Target, acetate--CoA ligase [ADP-forming] II subunit alpha from Archaea (possibly a single domain of it): MNVAVIGASADRKKYGNKAVRAWIAAGHSVYPVNPKENEIEGIRCYKSISEIPVNVDVATLYLPPSAAVLALDQIAEKKVGLVYVNPGVESPELSAKGKTLKLRLINACSILAAGQDPEKL

Starting design, a 71-residue minibinder: MKPFSELSTEEQYEAAQSPEATRAQVEALRRMYERNGGYPDYDDDNPSEEQKKAFERALKRLEERLARLEQ

In silico complex, binder last:
Amino acid sequence: MNVAVIGASADRKKYGNKAVRAWIAAGHSVYPVNPKENEIEGIRCYKSISEIPVNVDVATLYLPPSAAVLALDQIAEKKVGLVYVNPGVESPELSAKGKTLKLRLINACSILAAGQDPEKL
Amino acid sequence: MKPFSELSTEEQYEAAQSPEATRAQVEALRRMYERNGGYPDYDDDNPSEEQKKAFERALKRLEERLARLEQ
Repeated sequence: MNVAVIGASADRKKYGNKAVRAWIAAGHSVYPVNPKENEIEGIRCYKSISEIPVNVDVATLYLPPSAAVLALDQIAEKKVGLVYVNPGVESPELSAKGKTLKLRLINACSILAAGQDPEKL
Repeated sequence: MKPFSELSTEEQYEAAQSPEATRAQVEALRRMYERNGGYPDYDDDNPSEEQKKAFERALKRLEERLARLEQ
């Protein structure tokens, strides 16, 4: 599947980097998104999900809650099939907006969902 | 049975609601909380209070869900 990591990081200690590596290890095509980076883990990094040139099946969010609420508009426009809301991302506002936009949100750690151990990444 | 990450988006969404998936998430989040001083940092080394509260809410929600599923 095509997986967007929104809030990806170049810092290998951060979960936004571990997530890029985890979904690659699970055998997926990964599209990091961070407007401050050109490349993450040897992969082109996009400024927004809108700039990803393929359909996005899964988006995983590594953003502060307020930033995640803003990002949902572009996620909905991209018609993403599933959105992981990682533990530091959840808010009542995010859940309400996801429902309004008819997005499938999973409140879960996406690294575990990819079958990886974040402590070994 | 397929690995979770090989499931379709619909299959992943449905599987995440199971007691087994919920328990795995609760256990992992408890370990993260204990090891990271209560919070993993997604944006820098010093998580904001907003991110800390979001993590704590996520863990509490999952714990409550697990309790309901195991009743």

The site combined several patches of the target: a largely nonpolar stretch formed by L82, Y84 and I106, the segment from A108 to A113, and a surface around Y15, Y62 and the P87–E90 loop. Binder helix 1 lay over the first patch, helix 2 crossed the second, and helix 3 and the loop before it covered the third. Charged target residues, including E90, R104 and E119, offered salt bridges. All structures and effects on binding described here were computed, and none of these binders was made or assayed. Each mutant was built on the working design, the best one up to that point, and compared with it.

F4L gave a predicted gain. In the binder's N-terminal loop, F4 had rested against target A113. The leucine kept that contact and added a backbone-to-backbone hydrogen bond with the same residue. Its neighbours also engaged, with binder P3 meeting target G115, and binder S5 touching target W23 and bonding to the backbone of A113. The smaller side chain probably let the whole loop settle closer to the surface. F4L entered the working design.

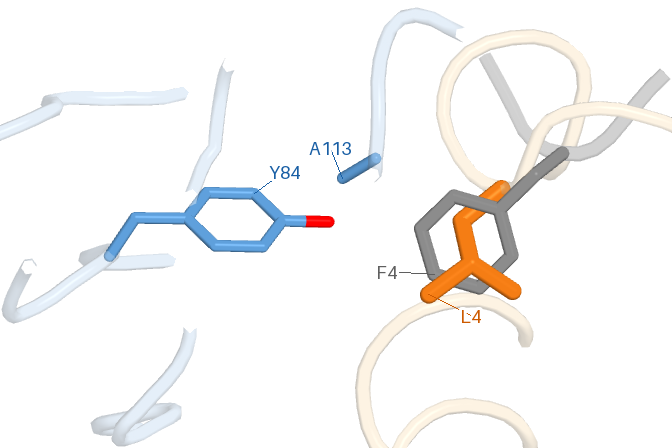
F4L near target Y84 and A113, with the old side chain in gray, the new one in orange and target residues in blue. Each close-up shows one of several predicted models, with close polar atoms joined by dashes; only those that persist from model to model count as bonds in the text.

D41N left computed binding about the same. Position 41 lies in the loop between binder helices 2 and 3, and both aspartate and asparagine only grazed target K14 and Y15. Removing a negative charge near a lysine might have been costly, but the two were apparently too loosely associated for it to matter. D41 stayed.

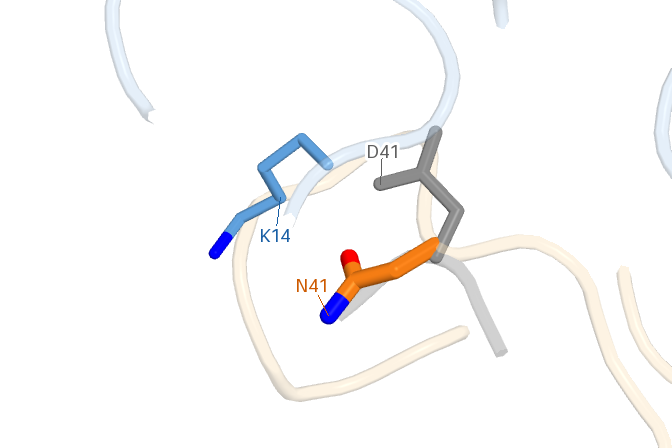
D41N beside target K14.

R35K/A54S outperformed the working design in silico. On helix 2, R35 had formed a salt bridge with target E119, which the lysine hardly reached in this model, and binder M32 lost its contact with target P118. On helix 3, A54 had sat against target G88. The serine kept that fit and added hydrogen bonds to the backbone of target V89 and E90. A small hydroxyl suits exposed loop backbone, since it can satisfy polar groups without pushing the helix away. That made A54S the likelier source of the gain, although neither substitution was tested alone. Both were carried forward.

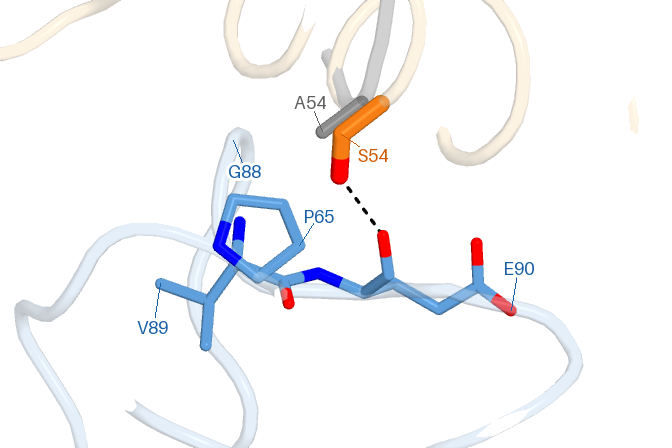
A54S among target P65, G88, V89 and E90.

D41N, made on this new background, produced no appreciable change in predicted binding. Here D41 lay against target K14 and Y15 and hydrogen-bonded to the backbone of Y15. The asparagine still touched both but bonded to the backbone of target K13 instead. Binder Y42 lost contact with target Y15, as did binder R57 with target P92. One hydrogen bond seemed to have been traded for a comparable one, and the substitution was not kept.

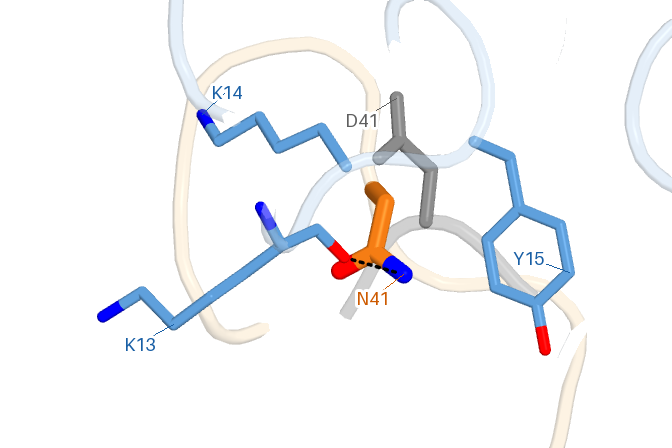
D41N with target K13, K14 and Y15.

F55R caused a large predicted loss. The phenylalanine on helix 3 had packed against target P87, and with arginine in its place the binder could not be positioned with any confidence. A proline ring is a good partner for an aromatic face, whereas a flexible, charged side chain is expensive to bury. That mismatch was a plausible cause, though there were no reliable new contacts to check it against. F55 was retained.

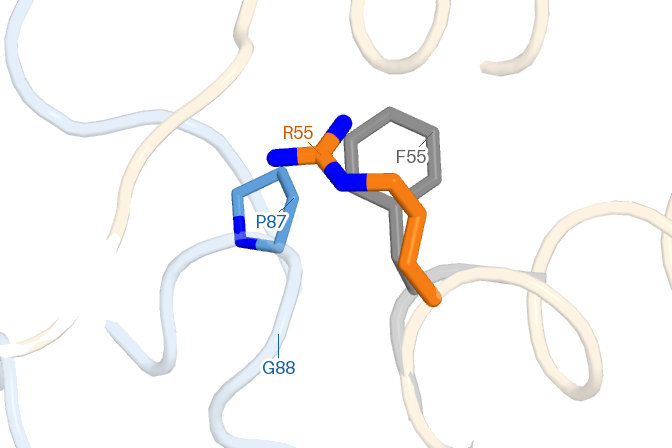
F55R next to target P87 and G88.

With Q25S, computed binding went down. Q25 reached from helix 2 to lie on target A108 and C109 and to hydrogen-bond with the backbone of C109. The serine made no consistent contact with the target, and binder R57 also came away from target P92. Serine can form hydrogen bonds too, but it was presumably too short to span this gap, so packing and bond disappeared together. The working design kept its glutamine.

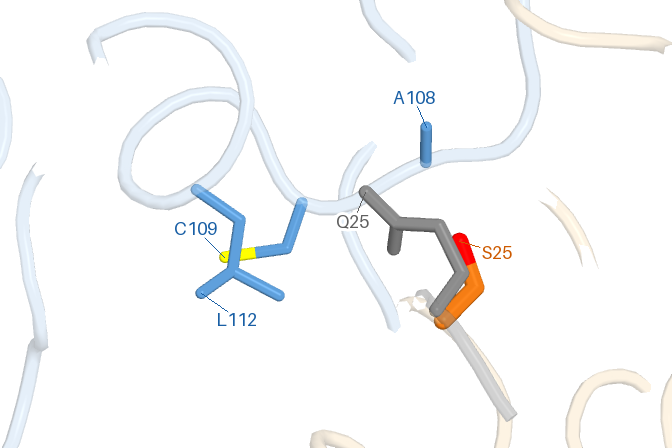
Q25S facing target A108, C109 and L112.

K35H/R61Y weakened the modelled interaction. The histidine on helix 2 formed a hydrogen bond with target E119, which K35 had only brushed. On helix 3, however, the salt bridge between R61 and target E90 was gone, and the tyrosine offered just a glancing contact with target N107. The contact of binder R57 with target P92 was lost as well. Giving up the charge pair was the more obvious cost, but the two substitutions were not separated. Neither was adopted.

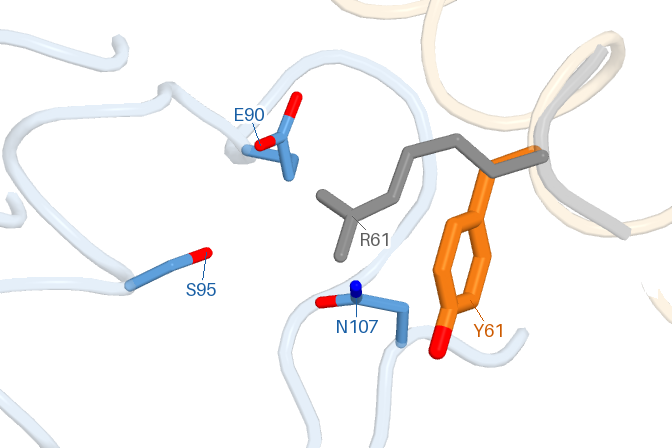
R61Y with target E90, S95 and N107.

Computed binding went up with P40V. In the loop after helix 2, the proline had touched target Y15 and P87, while the valine touched only Y15. Nearby, binder Y42 gained packing against target L63. Other contacts dropped out: binder A28 with target L112, binder M32 with target C109, and binder R57 with target P92. The contacts alone therefore did not explain the gain. One possibility was that releasing the proline's constraint on the backbone let the loop seat Y42 better. P40V joined the working design.

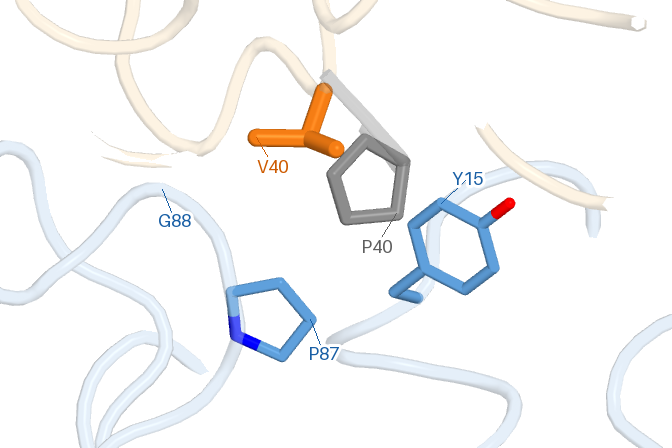
P40V near target Y15, P87 and G88.

D41N, now next to V40, was again neutral in silico. Either side chain made only marginal contact with target K14. Binder D44 picked up a salt bridge to that lysine, while binder Y42 lost its contact with target P87. Across three backgrounds, the charge at position 41 had made little predicted difference, as might be expected at the rim of an interface. The aspartate remained.

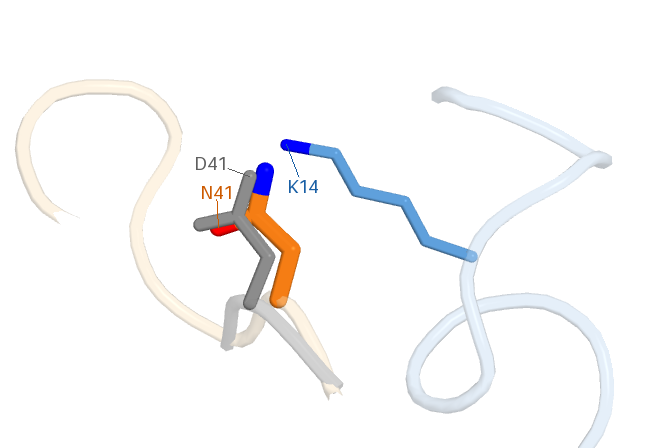
D41N alongside target K14.

F55Y underperformed by a wide margin in silico. The tyrosine lay on target P87 just as the phenylalanine had. Binder Y42 lost target L63, but binder A28 regained target L112 and binder R57 gained packing on target E90 and P92, so the contacts gave no clear account of so large a drop. The added hydroxyl may have been crowded or left without a partner, either at the interface or within the binder. Together with F55R, this suggested that the position needed a wholly nonpolar side chain. The mutant was discarded.

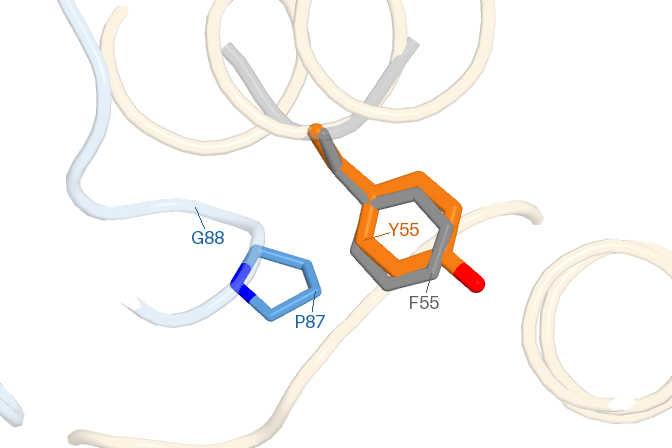
F55Y against target P87 and G88.

S5F brought a predicted loss. In the N-terminal loop, S5 had touched target W23 and A114, and its backbone had hydrogen-bonded to target H28 and to the backbone of A113. The phenylalanine kept the H28 bond and spread over W23, A26 and A113 through G115, and farther away binder D44 paired with target K14. Yet the backbone bonds from binder positions 4 and 5 to A113 both disappeared, along with the contact between binder P3 and target G115. The bulky ring seemed to prop the loop away from the backbone pairing that had appeared with F4L. S5 was left in place.

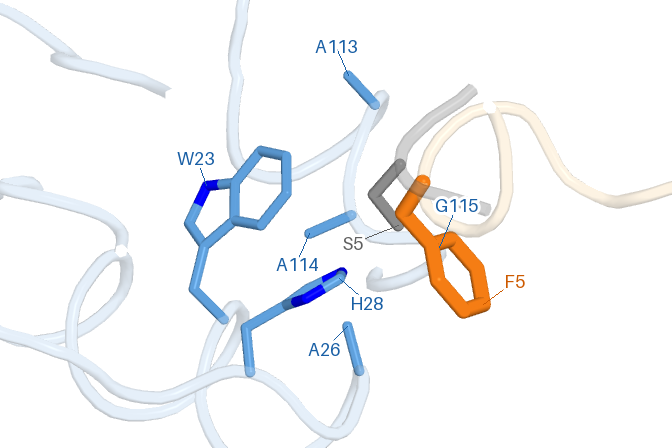
S5F among target W23, A26, H28, A113, A114 and G115.

L29Y/Q51N made no real difference to computed binding. On helix 2, the tyrosine preserved the leucine's contact with target P87 and extended to A108. On helix 3, Q51 had packed against target P64, whereas the shorter asparagine hydrogen-bonded to the backbone of target G88. Binder M32 also gained contacts with target P87 and C109, and binder T9 with target G81. Each substitution may have been tolerated, or their effects may have cancelled. The working design was unchanged.

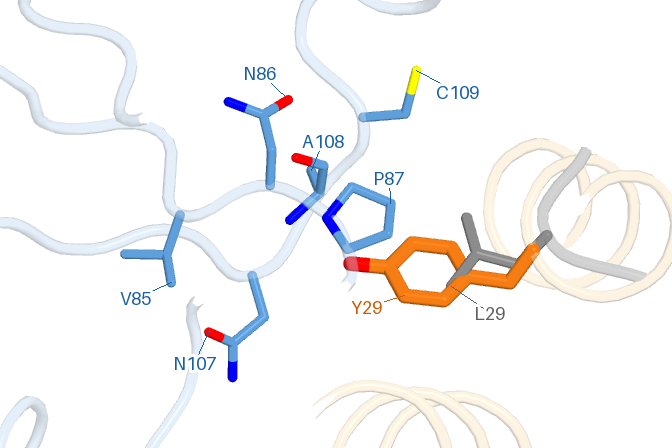
L29Y beside target V85, N86, P87, N107, A108 and C109.

The modelled interaction got much weaker with Q51N/R61E. The asparagine gave up packing on target P64 for hydrogen bonds to the backbone of target L63 and G88. The glutamate lost the salt bridge to target E90 and found no stable partner. The whole binder shifted: its P3 and L4 left target G115 and A113, while its T9, E10 and Y13 made new contacts with target A113, L82 and A108, respectively. Because Q51N had been part of a neutral pair, suspicion fell on R61E, which put a negative charge where a positive one had met E90. It was not tested alone, however. Both substitutions were dropped.

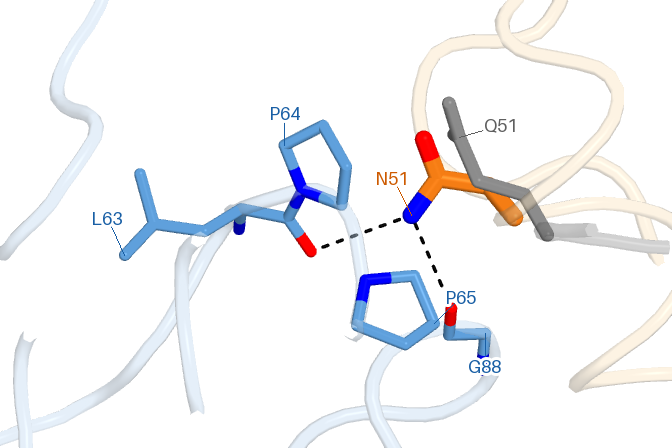
Q51N with target L63, P64, P65 and G88.

R57Q performed on a par with the working design in silico. From helix 3, R57 had formed a salt bridge with target E90 and a hydrogen bond to its backbone. The glutamine held no lasting contact with the target, while binder D44 gained a salt bridge to target K14. Losing the arginine may have cost little because binder R61 was still available to E90, or because the new pair compensated. R57 stayed.

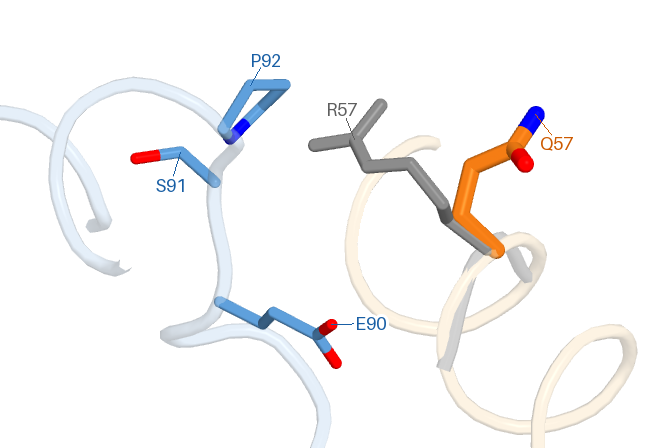
R57Q near target E90, S91 and P92.

Computed binding fell sharply with L62N. Leucine and asparagine alike scarcely touched target N107, and the one contact lost was the hydrogen bond from binder R57 to the backbone of target E90. R57Q had shown that bond to be dispensable, so the interface did not explain the result. L62 may instead have helped hold helix 3 against the rest of the binder, a job poorly suited to a small polar residue. The leucine was kept.

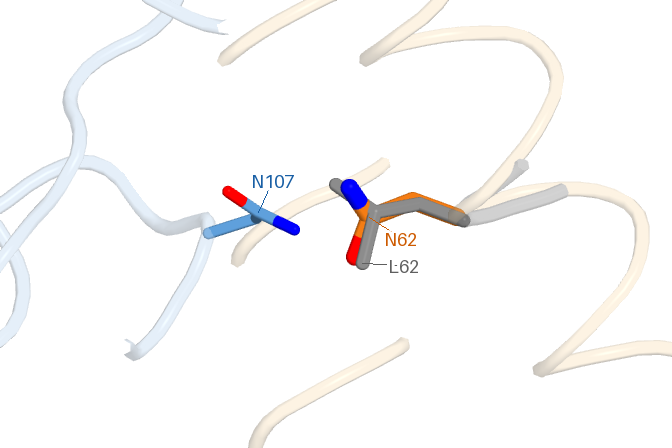
L62N next to target N107.

E10A/V40P underperformed in silico. On helix 1, E10 had lain against target R104, which the alanine could barely reach. The restored proline touched target Y15 as the valine had, and binder Y39 gained a contact with target G88. However, binder M32 lost target Y15 and binder Y42 lost target L63. Undoing the earlier gain from P40V could have been enough to account for the decline, so the effect of E10A remained uncertain. Neither substitution was carried forward.

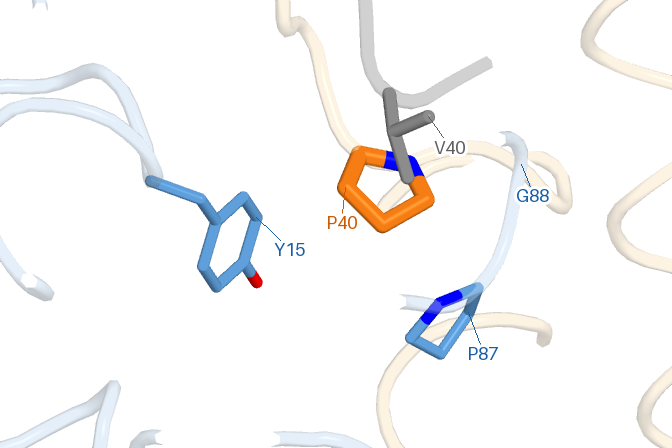
V40P beside target Y15, P87 and G88.

F55H/R57S led to a large predicted loss. It replaced the phenylalanine resting on target P87 and the arginine bonded to target E90, and no trustworthy arrangement of the complex emerged. The earlier mutants pointed toward F55H, since R57 had been replaceable by glutamine while arginine and tyrosine at position 55 had each been very costly in the models. Histidine keeps a ring but makes it smaller and more polar. A contribution from R57S could not be excluded, and the pair was rejected.

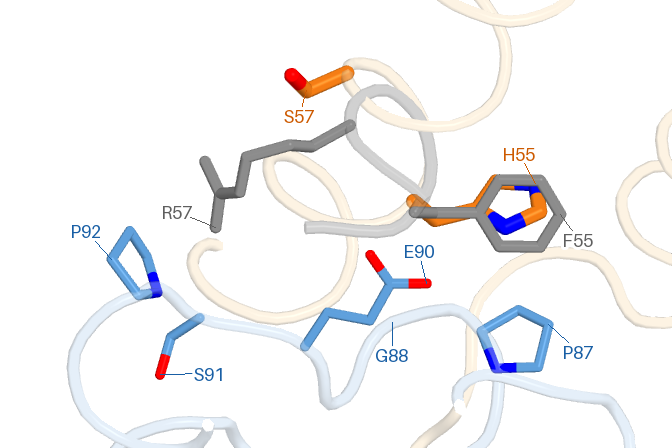
F55H/R57S with target P87, G88, E90, S91 and P92.

The best design overall carried F4L, R35K, P40V and A54S. It far outperformed the starting design in silico, and its interface was predicted with confidence. In its model, binder K35 did form a salt bridge with target E119.

Final design: MKPLSELSTEEQYEAAQSPEATRAQVEALRRMYEKNGGYVDYDDDNPSEEQKKSFERALKRLEERLARLEQ

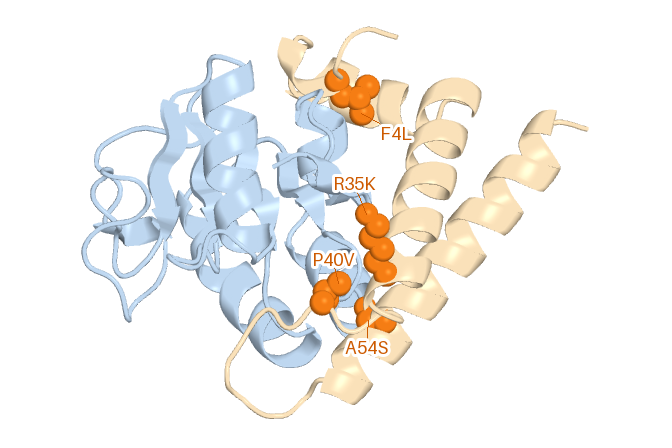
The final complex, with the target in pale blue, the binder in pale orange and the side chains that differ from the start as orange spheres.

For this target, the predictions favor a binder that covers the P87–E90 loop with closely fitted side chains. That means phenylalanine at binder position 55 against target P87, a small hydrogen-bonding residue such as serine at 54 for the backbone of target V89 and E90, and arginine at 61 opposite E90, though the evidence for 54 and 61 came from paired substitutions. They also favor glutamine at 25, long enough to reach the backbone of target C109, and valine over proline at 40. Leucine at 4 and a small residue at 5 appear to let the binder's backbone pair with target A113. Binder Y42 over target Y15, Y62 and P87, and binder Q12, Y13 and A16 over target L82, Y84 and I106, supplied much of the remaining modelled interface but were never varied.

The predictions argue against polar or charged groups at binder position 55, even a single hydroxyl, and against bulk at 5, a short side chain at 25, a polar replacement for L62 and, probably, negative charge facing target E90. Binder positions 41 and 57 tolerated the changes tried there alone, and 29 and 51 tolerated theirs as a pair.